User: My target is the DNA sulfur modification protein DndE from a Poribacteria bacterium, possibly just one domain of it.

Target sequence: MRLNRIQISEDSRNKLSILKGRTGLLPNVLSRIGLMLSLTEANEPVLDVDTTDGSEFNRFTLMGEWDSLIIALLEERGSVNGMIKDNDTLVKYFRAHLNRGVLLLYSRVKGIEDLVNLLP

Starting minibinder, 66 residues: SSRLSRARFAAIRKVEEEFAKLFRRLRRRRGFRGDDDDDDDDDDDEKLEAKLMAELVFEVRAKLRR

Predicted starting complex, target first:
């Protein structure tokens, strides 16, 4: 996997900071939850979002013990839907889901108790 | 079959009940009690994440199998 460093949009970084204040959870925890929430959405995220604002994470640190599972789910969905064709598109797909996931959390979570309501 | 669906819903409902208990506990520790017990706050956060992630993973896998 050539996806060792993950850049996140400035908008997502700001929203993660706000979400930390709302929930008390660390940004890497929120990022993992958001990414999975994005994977539950039927529509594909927008892949062409510019995310070179300098906010960068080590993928292993960001994903922790969930890394292999999250990558497998991303690859399965992205390959079936034609969104992933090589490592470059895998990187874009990962980043797109992460940024959308943060947006979804930001819009749906006003406090920690709202996390339970993310399930359908 | 409806039996598999009912068992799945029951398991999800149990997870939601545990999340609700954890959320109340976390909210009390941050809200109004001066009683900071020696319990590990990181442990509660890890339990919350694990339960939520497991449910979201289940939903993602169910959608991929359709």
């Amino acid at each position: 996997m050539r996806l060792n460093r993950i850049q996140i949009s400035e908008d997502s970084r700001n929203k993660l900071s706000i979400l930390k204040g709302r929930t008390g959870l660390l940004p890497n925890v929120l990022s993992r939850i958001g990414l999975m929430l994005s994977l539950t959405e039927a529509n594909e995220p927008v892949l062409d979002v510019d995310t070179t604002d300098g906010s960068e994470f080590n993928r292993f640190t960001l994903m922790g013990e969930w890394d292999s599972l999250i990558i497998a789910l991303l690859e399965e969905r992205g390959s079936v839907n034609g969104m992933i064709k090589d490592n470059d598109t895998l990187v874009k797909y990962f980043r797109a889901h992460l940024n959308r996931g943060v947006l979804l959390l930001y819009s749906r979570v006003k406090g920690i108790e709202d996390l339970v309501n993310l399930l359908p | 079959s409806s039996r598999l669906s009912r068992a799945r819903f029951a398991a999800i409902r149990k997870v939601e009940e545990e999340f609700a208990k954890l959320f109340r506990r976390l909210r009390r520790r941050r809200g109004f009690r001066g009683d900071d017990d020696d319990d590990d706050d990181d442990d509660d956060d890890e339990k919350l994440e694990a339960k939520l992630m497991a449910e979201l993973v289940f939903e993602v896998r169910a959608k991929l199998r359709r």

How does this design sit on the target?

Expert: The structures and effects on binding are all computed, so treat them as plausible estimates rather than measurements.

The binder has two helices, and the second supplies most of the interface. Its Leu52, Met53, Leu56, Val57 and Val60 cover a largely hydrophobic surface that includes target Ile33, Met36, Trp66 and Leu73. Binder Glu49 forms a salt bridge with target Arg32. The first helix rests mainly against the target's stretch from Ile112 to Val116.

User: The first trial changes binder Phe23 to His and Glu49 to Phe. What happens?

Expert: Phe23 lies against target Glu113, Leu115 and Val116, while Glu49 touches target Val29 besides pairing with Arg32. The mutations are predicted to destabilize the complex, and no reliable binding arrangement emerges. Losing the salt bridge is a plausible cause, though either mutation could contribute.

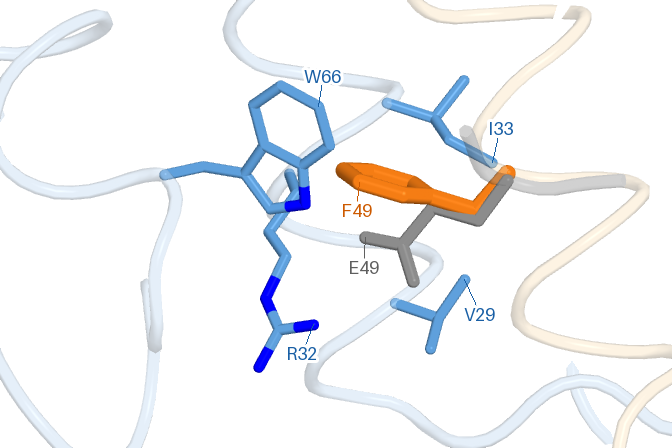
Glu49 to Phe near target Val29, Arg32, Ile33 and Trp66, with the old side chain gray, the new one orange and target residues blue. Dashes in these pictures mark polar contacts in a single prediction; the text counts only contacts that most of the models share.

User: What about Leu26 to Glu with Leu52 to Tyr?

Expert: Binder Leu26 touches target Ile112, and Leu52 nestles among target Ile33, Leu115 and Leu119. This variant is predicted to bind more weakly than the start, and its placement is uncertain. A charge and a bulky polar ring probably suit these greasy surroundings poorly.

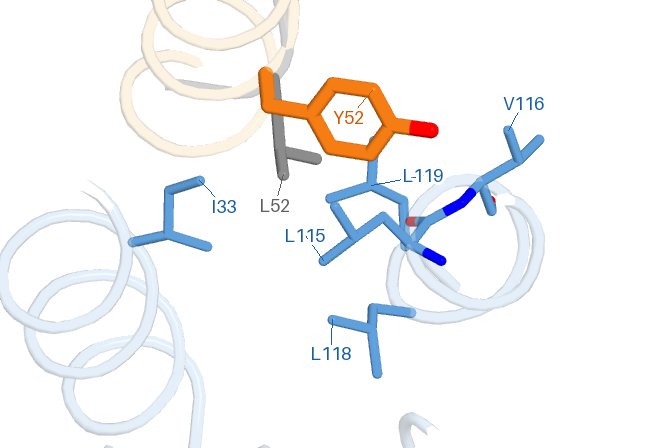
Leu52 to Tyr among target Ile33, Leu115 and Leu119.

User: And Glu16 to Leu with Ala20 to Gly?

Expert: In the first helix, Glu16 touches target Val116, while Ala20 has no consistent partner. The pair is predicted to be harmless but no improvement, so it is not kept. Neither new residue holds a contact, and binder Phe23 loses its partners, suggesting that this patch contributes little.

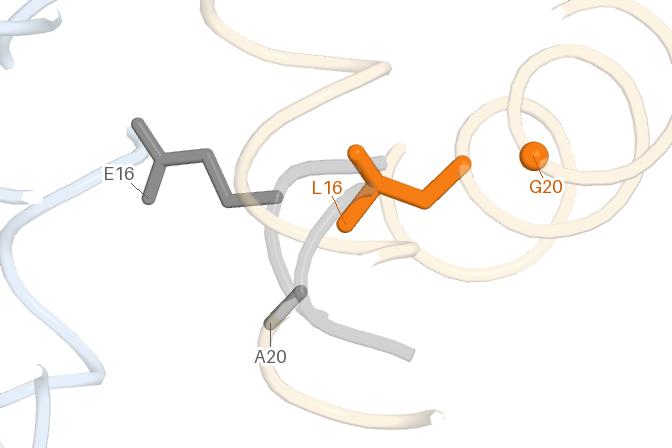
Glu16 to Leu and Ala20 to Gly, with the old binder overlaid on the new pose.

User: How does Arg30 to Leu with Glu49 to Phe fare?

Expert: Binder Arg30 hydrogen-bonds to the backbone of target Thr23 and Gly24, and Glu49 pairs with target Arg32. Replacing both is predicted to be harmful, leaving no dependable pose. Hydrophobic side chains can make neither polar link, which may explain the loss.

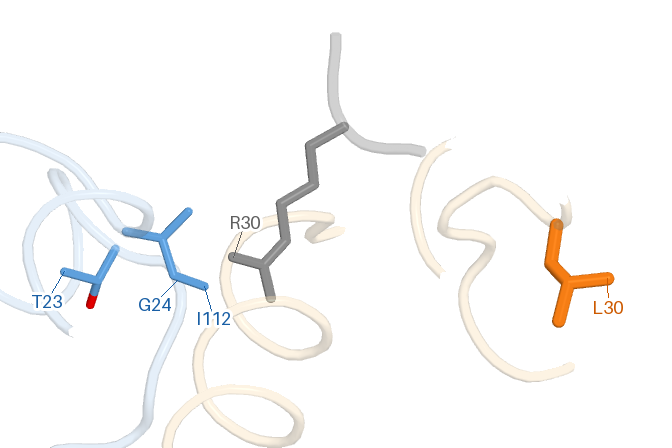
Arg30 to Leu, overlaid on the earlier pose, near target Thr23, Gly24 and Ile112.

User: Suppose we change Glu16 to Met and Phe23 to Ile.

Expert: Both originals touch target Val116, with Phe23 also reaching target Glu113 and Leu115. Predicted binding is about the same, so the start remains the best design so far. Neither replacement steadily touches the target, while binder Met53 and Leu56 pick up target Ile70 and Leu37, respectively. Again, these first-helix contacts look dispensable.

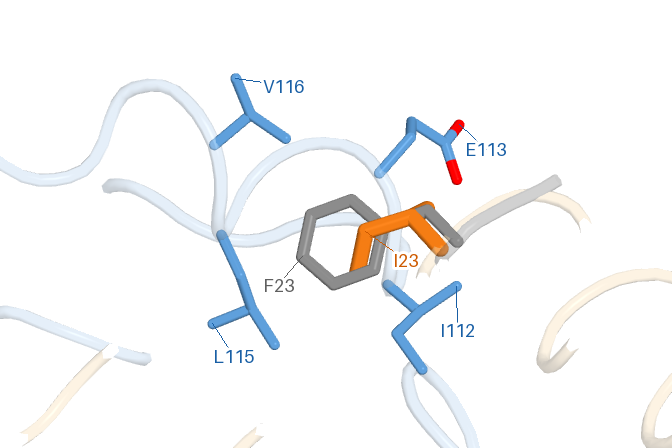
Phe23 to Ile near target Ile112, Glu113, Leu115 and Val116.

User: What do Glu49 to Trp and Leu64 to Asp do?

Expert: Glu49 holds the salt bridge, and Leu64, late in the second helix, leans on target Glu76 and Arg77. Weaker binding is predicted, with no trustworthy view of the new contacts. Trp cannot replace the charge pairing, and Asp may be repelled by target Glu76.

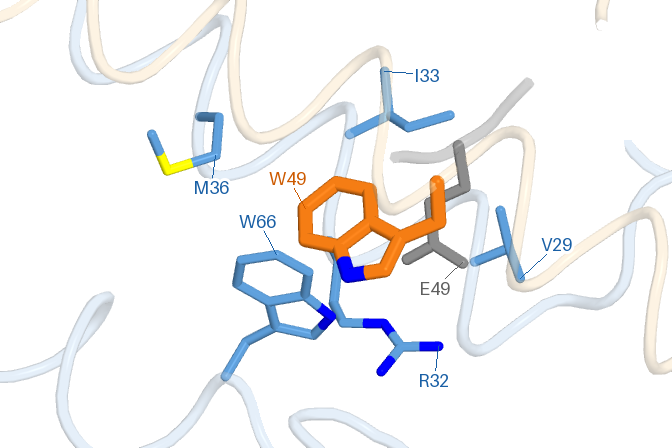
Glu49 to Trp near target Val29, Arg32 and Trp66.

User: How about Ala54 to Lys with Leu64 to Phe?

Expert: Binder Ala54 only grazes target Trp66, while Leu64 meets target Glu76 and Arg77. The predicted effect is neutral, and neither mutation is kept. Lys54 finds no steady partner, and Phe64 still rests on target Arg77, so that position seems to tolerate another hydrophobic residue.

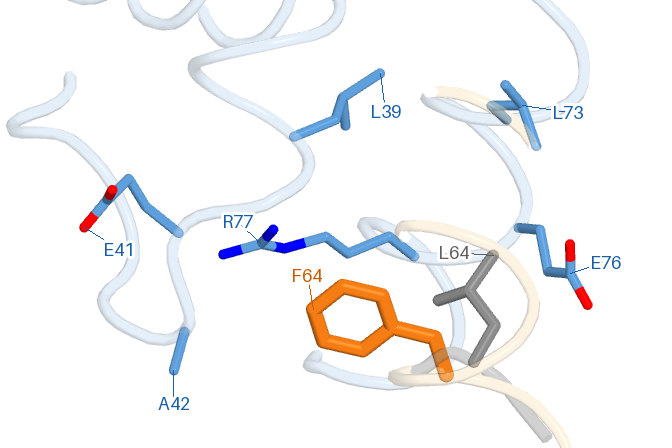
Leu64 to Phe near target Leu73, Glu76 and Arg77.

User: And Arg30 to His with Met53 to Glu?

Expert: Arg30 bonds to the target backbone, and Met53 sits centrally among target Arg32, Ile33, Met36 and Trp66. Together the mutations are predicted to destabilize the complex, and the binder's position becomes unclear. Burying a carboxylate is probably costly, and the shorter His may miss the backbone.

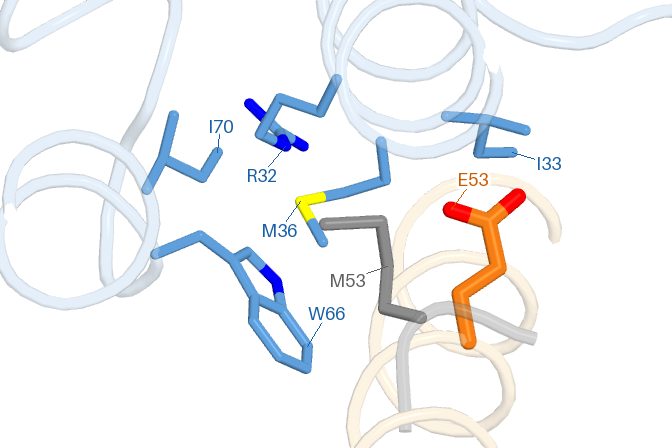
Met53 to Glu, overlaid on the earlier pose, near target Arg32, Ile33, Met36 and Trp66.

User: What comes of Leu52 to Phe with Leu56 to Ile?

Expert: Leu52 contacts target Ile33, Leu115 and Leu119, and Leu56 contacts target Met36. The variant is predicted to bind more weakly and has no convincing pose. Both replacements are hydrophobic, so shape likely matters: Phe is bulkier, and Ile branches closer to the backbone.

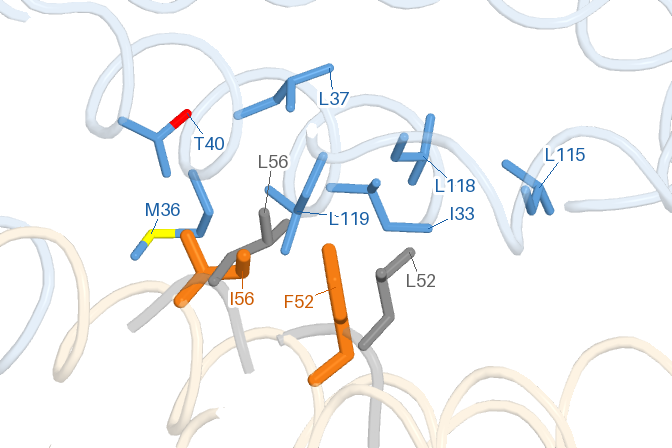
Leu52 to Phe and Leu56 to Ile near target Ile33, Met36, Leu115 and Leu119.

User: What about Leu56 to Val with Glu59 to Gln?

Expert: Leu56 rests on target Met36, and Glu59 on target Pro120. This pair is predicted to be harmful, and its contacts cannot be read reliably. Val has less reach and favors helices less than Leu, but the lost charge could also matter.

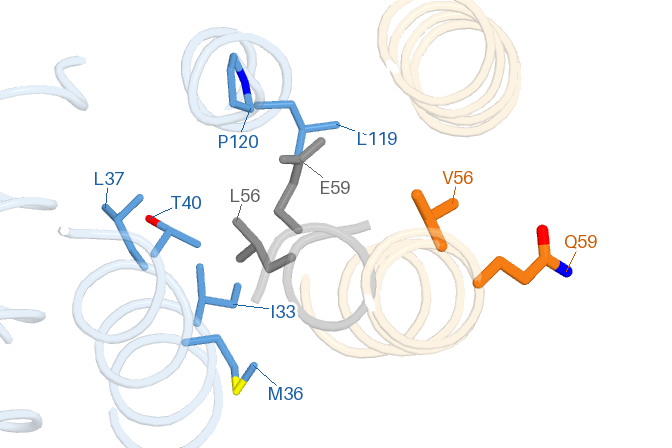
Leu56 to Val and Glu59 to Gln, overlaid on the earlier pose, near target Met36, Thr40 and Pro120.

User: And Arg25 to Lys alone?

Expert: Arg25, in the first helix, has no lasting contact with the target. Predicted stability is essentially unchanged, and the starting design stays. Lys makes no steady contact either and keeps the charge, so the interface presumably notices little.

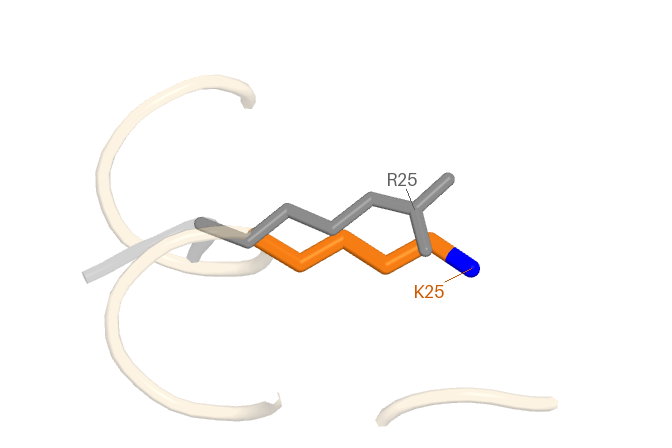
Arg25 to Lys, with no target residue near enough to draw.

User: How do Met53 to Val and Lys63 to Asn turn out?

Expert: Met53 fills the space by target Ile33, Met36 and Trp66, while Lys63 hydrogen-bonds to the backbone of target Thr40. The complex is predicted to be destabilized, with no well-defined arrangement. Both replacements are shorter, so Val may leave a cavity and Asn may fall short of the backbone.

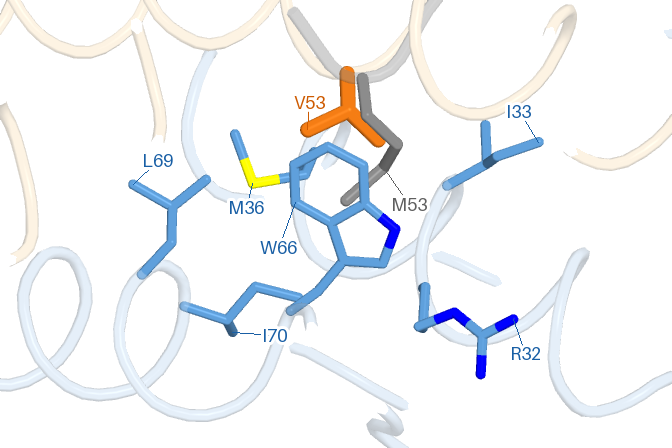
Met53 to Val among target Arg32, Ile33, Met36 and Trp66.

User: What does Ala11 to Leu do?

Expert: Ala11, early in the first helix, has no regular target partner. This mutation is predicted to stabilize the complex greatly, giving a new best design so far.

Leu11 lies against target Glu75 and Glu76, and the pose shifts. Binder Arg8 now reaches target Val80, and binder Val15 meets target Ala72 and Leu73. Meanwhile, binder Phe19 leaves target Val116, and Phe23 leaves target Glu113 and Leu115. Glutamate has a nonpolar stem beneath its charged tip, and Leu probably reaches those stems where Ala cannot, anchoring the first helix in a new place.

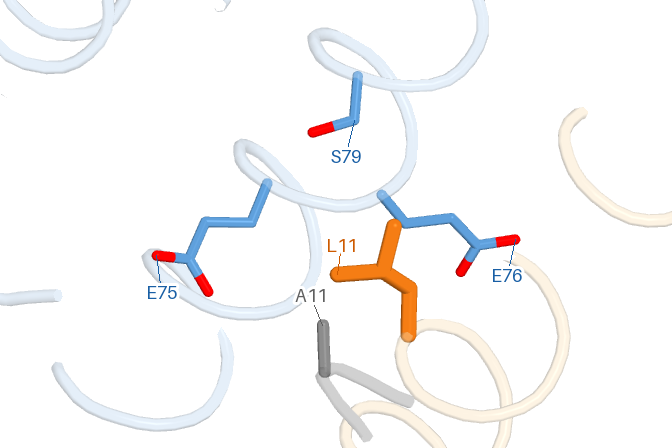
Ala11 to Leu near target Glu75, Glu76 and Ser79, with the old binder overlaid on the new pose.

User: Keeping Leu11, what about Arg8 to Gln with Arg61 to Lys?

Expert: Arg8 lies on target Val80, and Arg61 just brushes target Leu73. Binding is predicted to be far weaker than for the best design so far, with no reliable pose, so both mutations are dropped. Arg8's length and charge may support the first helix near the target's glutamates, though this trial does not separate the two changes.

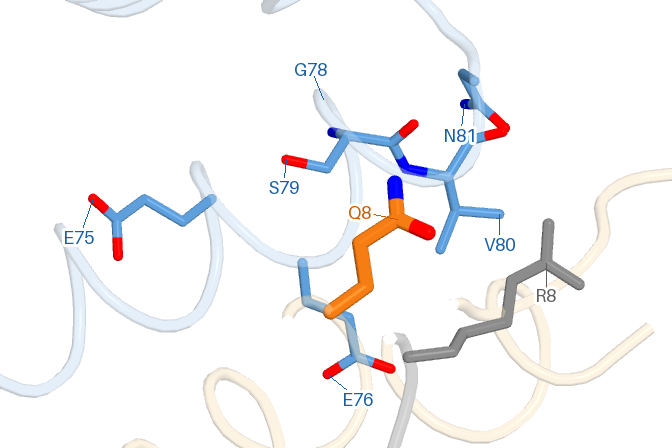
Arg8 to Gln, overlaid on the earlier pose, near target Glu75, Glu76 and Val80.

User: And Ile12 to Tyr with Ala50 to Tyr?

Expert: Ile12 skims target Glu76, and Ala50 hardly reaches target Trp66. The pair is predicted to be helpful, and both are carried forward. Tyr12 remains a marginal contact, but Tyr50 lies against target Trp66 and hydrogen-bonds to target Glu65. Binder Leu64 loses its touch on target Glu76. Tyr50 puts both ring and hydroxyl to use, a plausible source of the gain, although neither mutation is tried alone.

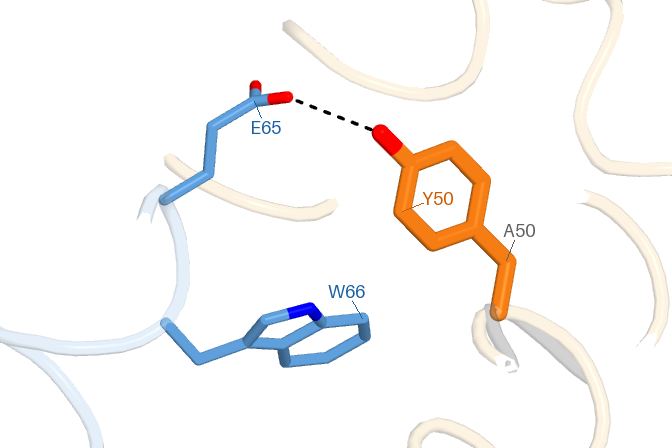
Ala50 to Tyr beside target Glu65 and Trp66.

User: On that design, how do Arg61 to Lys and Lys63 to Leu fare?

Expert: Arg61 now lacks a steady partner, while Lys63 touches target Thr40 and bonds to its backbone. The variant is predicted to bind more tightly and becomes the best design so far. Lys61 grazes target Leu73, and Leu63 stays against target Thr40 without the hydrogen bond. The contacts do not readily explain the gain. Since Lys61 is tolerated here, the earlier large loss more likely reflects Arg8 to Gln.

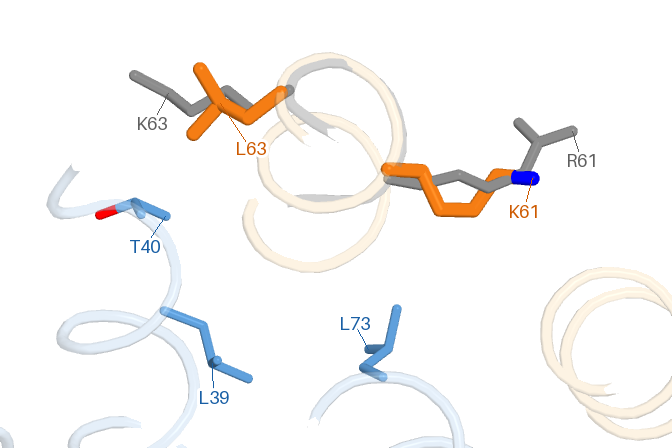
Lys63 to Leu and Arg61 to Lys near target Leu39, Thr40 and Leu73.

User: What happens with Glu59 to Gln by itself?

Expert: Binder Glu59 now rests against target Thr40 and Leu119. The mutation is predicted to destabilize the complex and is not kept. Gln59 touches target Pro120 instead. Binder Leu52 and Glu55 gain target Leu119, but binder Leu56 loses target Ile33, and Leu63 loses target Thr40. Gln is nearly the size of Glu, so the charge may help seat this helix, although no salt bridge accounts for it.

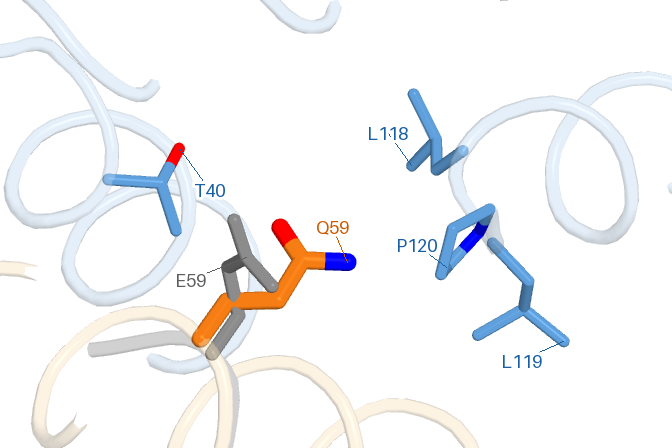
Glu59 to Gln near target Thr40, Leu119 and Pro120.

User: Which design is best overall?

Expert: It combines Ala11 to Leu, Ile12 to Tyr, Ala50 to Tyr, Arg61 to Lys and Lys63 to Leu. It is predicted to bind far more tightly than the start, with a confidently modelled interface.

Final sequence: SSRLSRARFALYRKVEEEFAKLFRRLRRRRGFRGDDDDDDDDDDDEKLEYKLMAELVFEVKALLRR

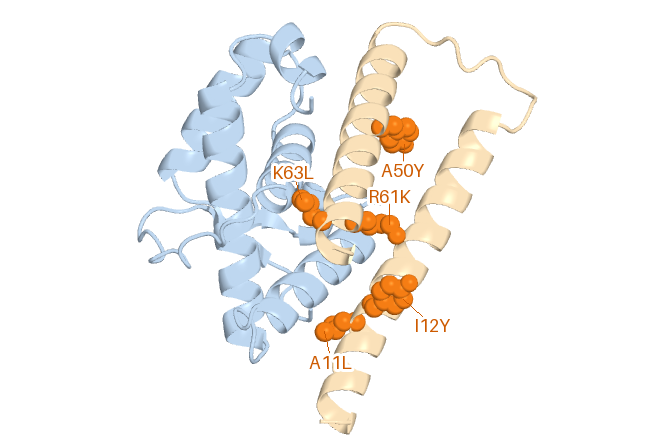
The final complex, with the target pale blue, the binder pale orange and the mutated side chains as orange spheres.

User: So what does this target want from a binder?

Expert: The predictions favor a closely fitted hydrophobic face on the second helix: Leu52, Met53, Leu56, Val57 and Val60, covering the surface around target Ile33 and Met36. Around it, they favor binder Glu49 pairing with target Arg32, Tyr50 engaging target Glu65 and Trp66, and Glu rather than Gln at binder position 59. Binder positions 63 and 64 accept hydrophobic side chains.

On the first helix, the clearest gain is Leu11 against target Glu75 and Glu76, probably supported by binder Arg8 and Val15. In the final model, binder Phe19, Leu22, Phe23 and Leu26 cover the patch around target Trp66 and Leu69.

The predictions disfavor adding charge, bulky rings or branching near the backbone in the second helix's core, and replacing Glu49 with an aromatic residue, though these warnings all come from paired mutations. They favor preserving that core and extending side chains at its edges, where an alanine falls short of the target.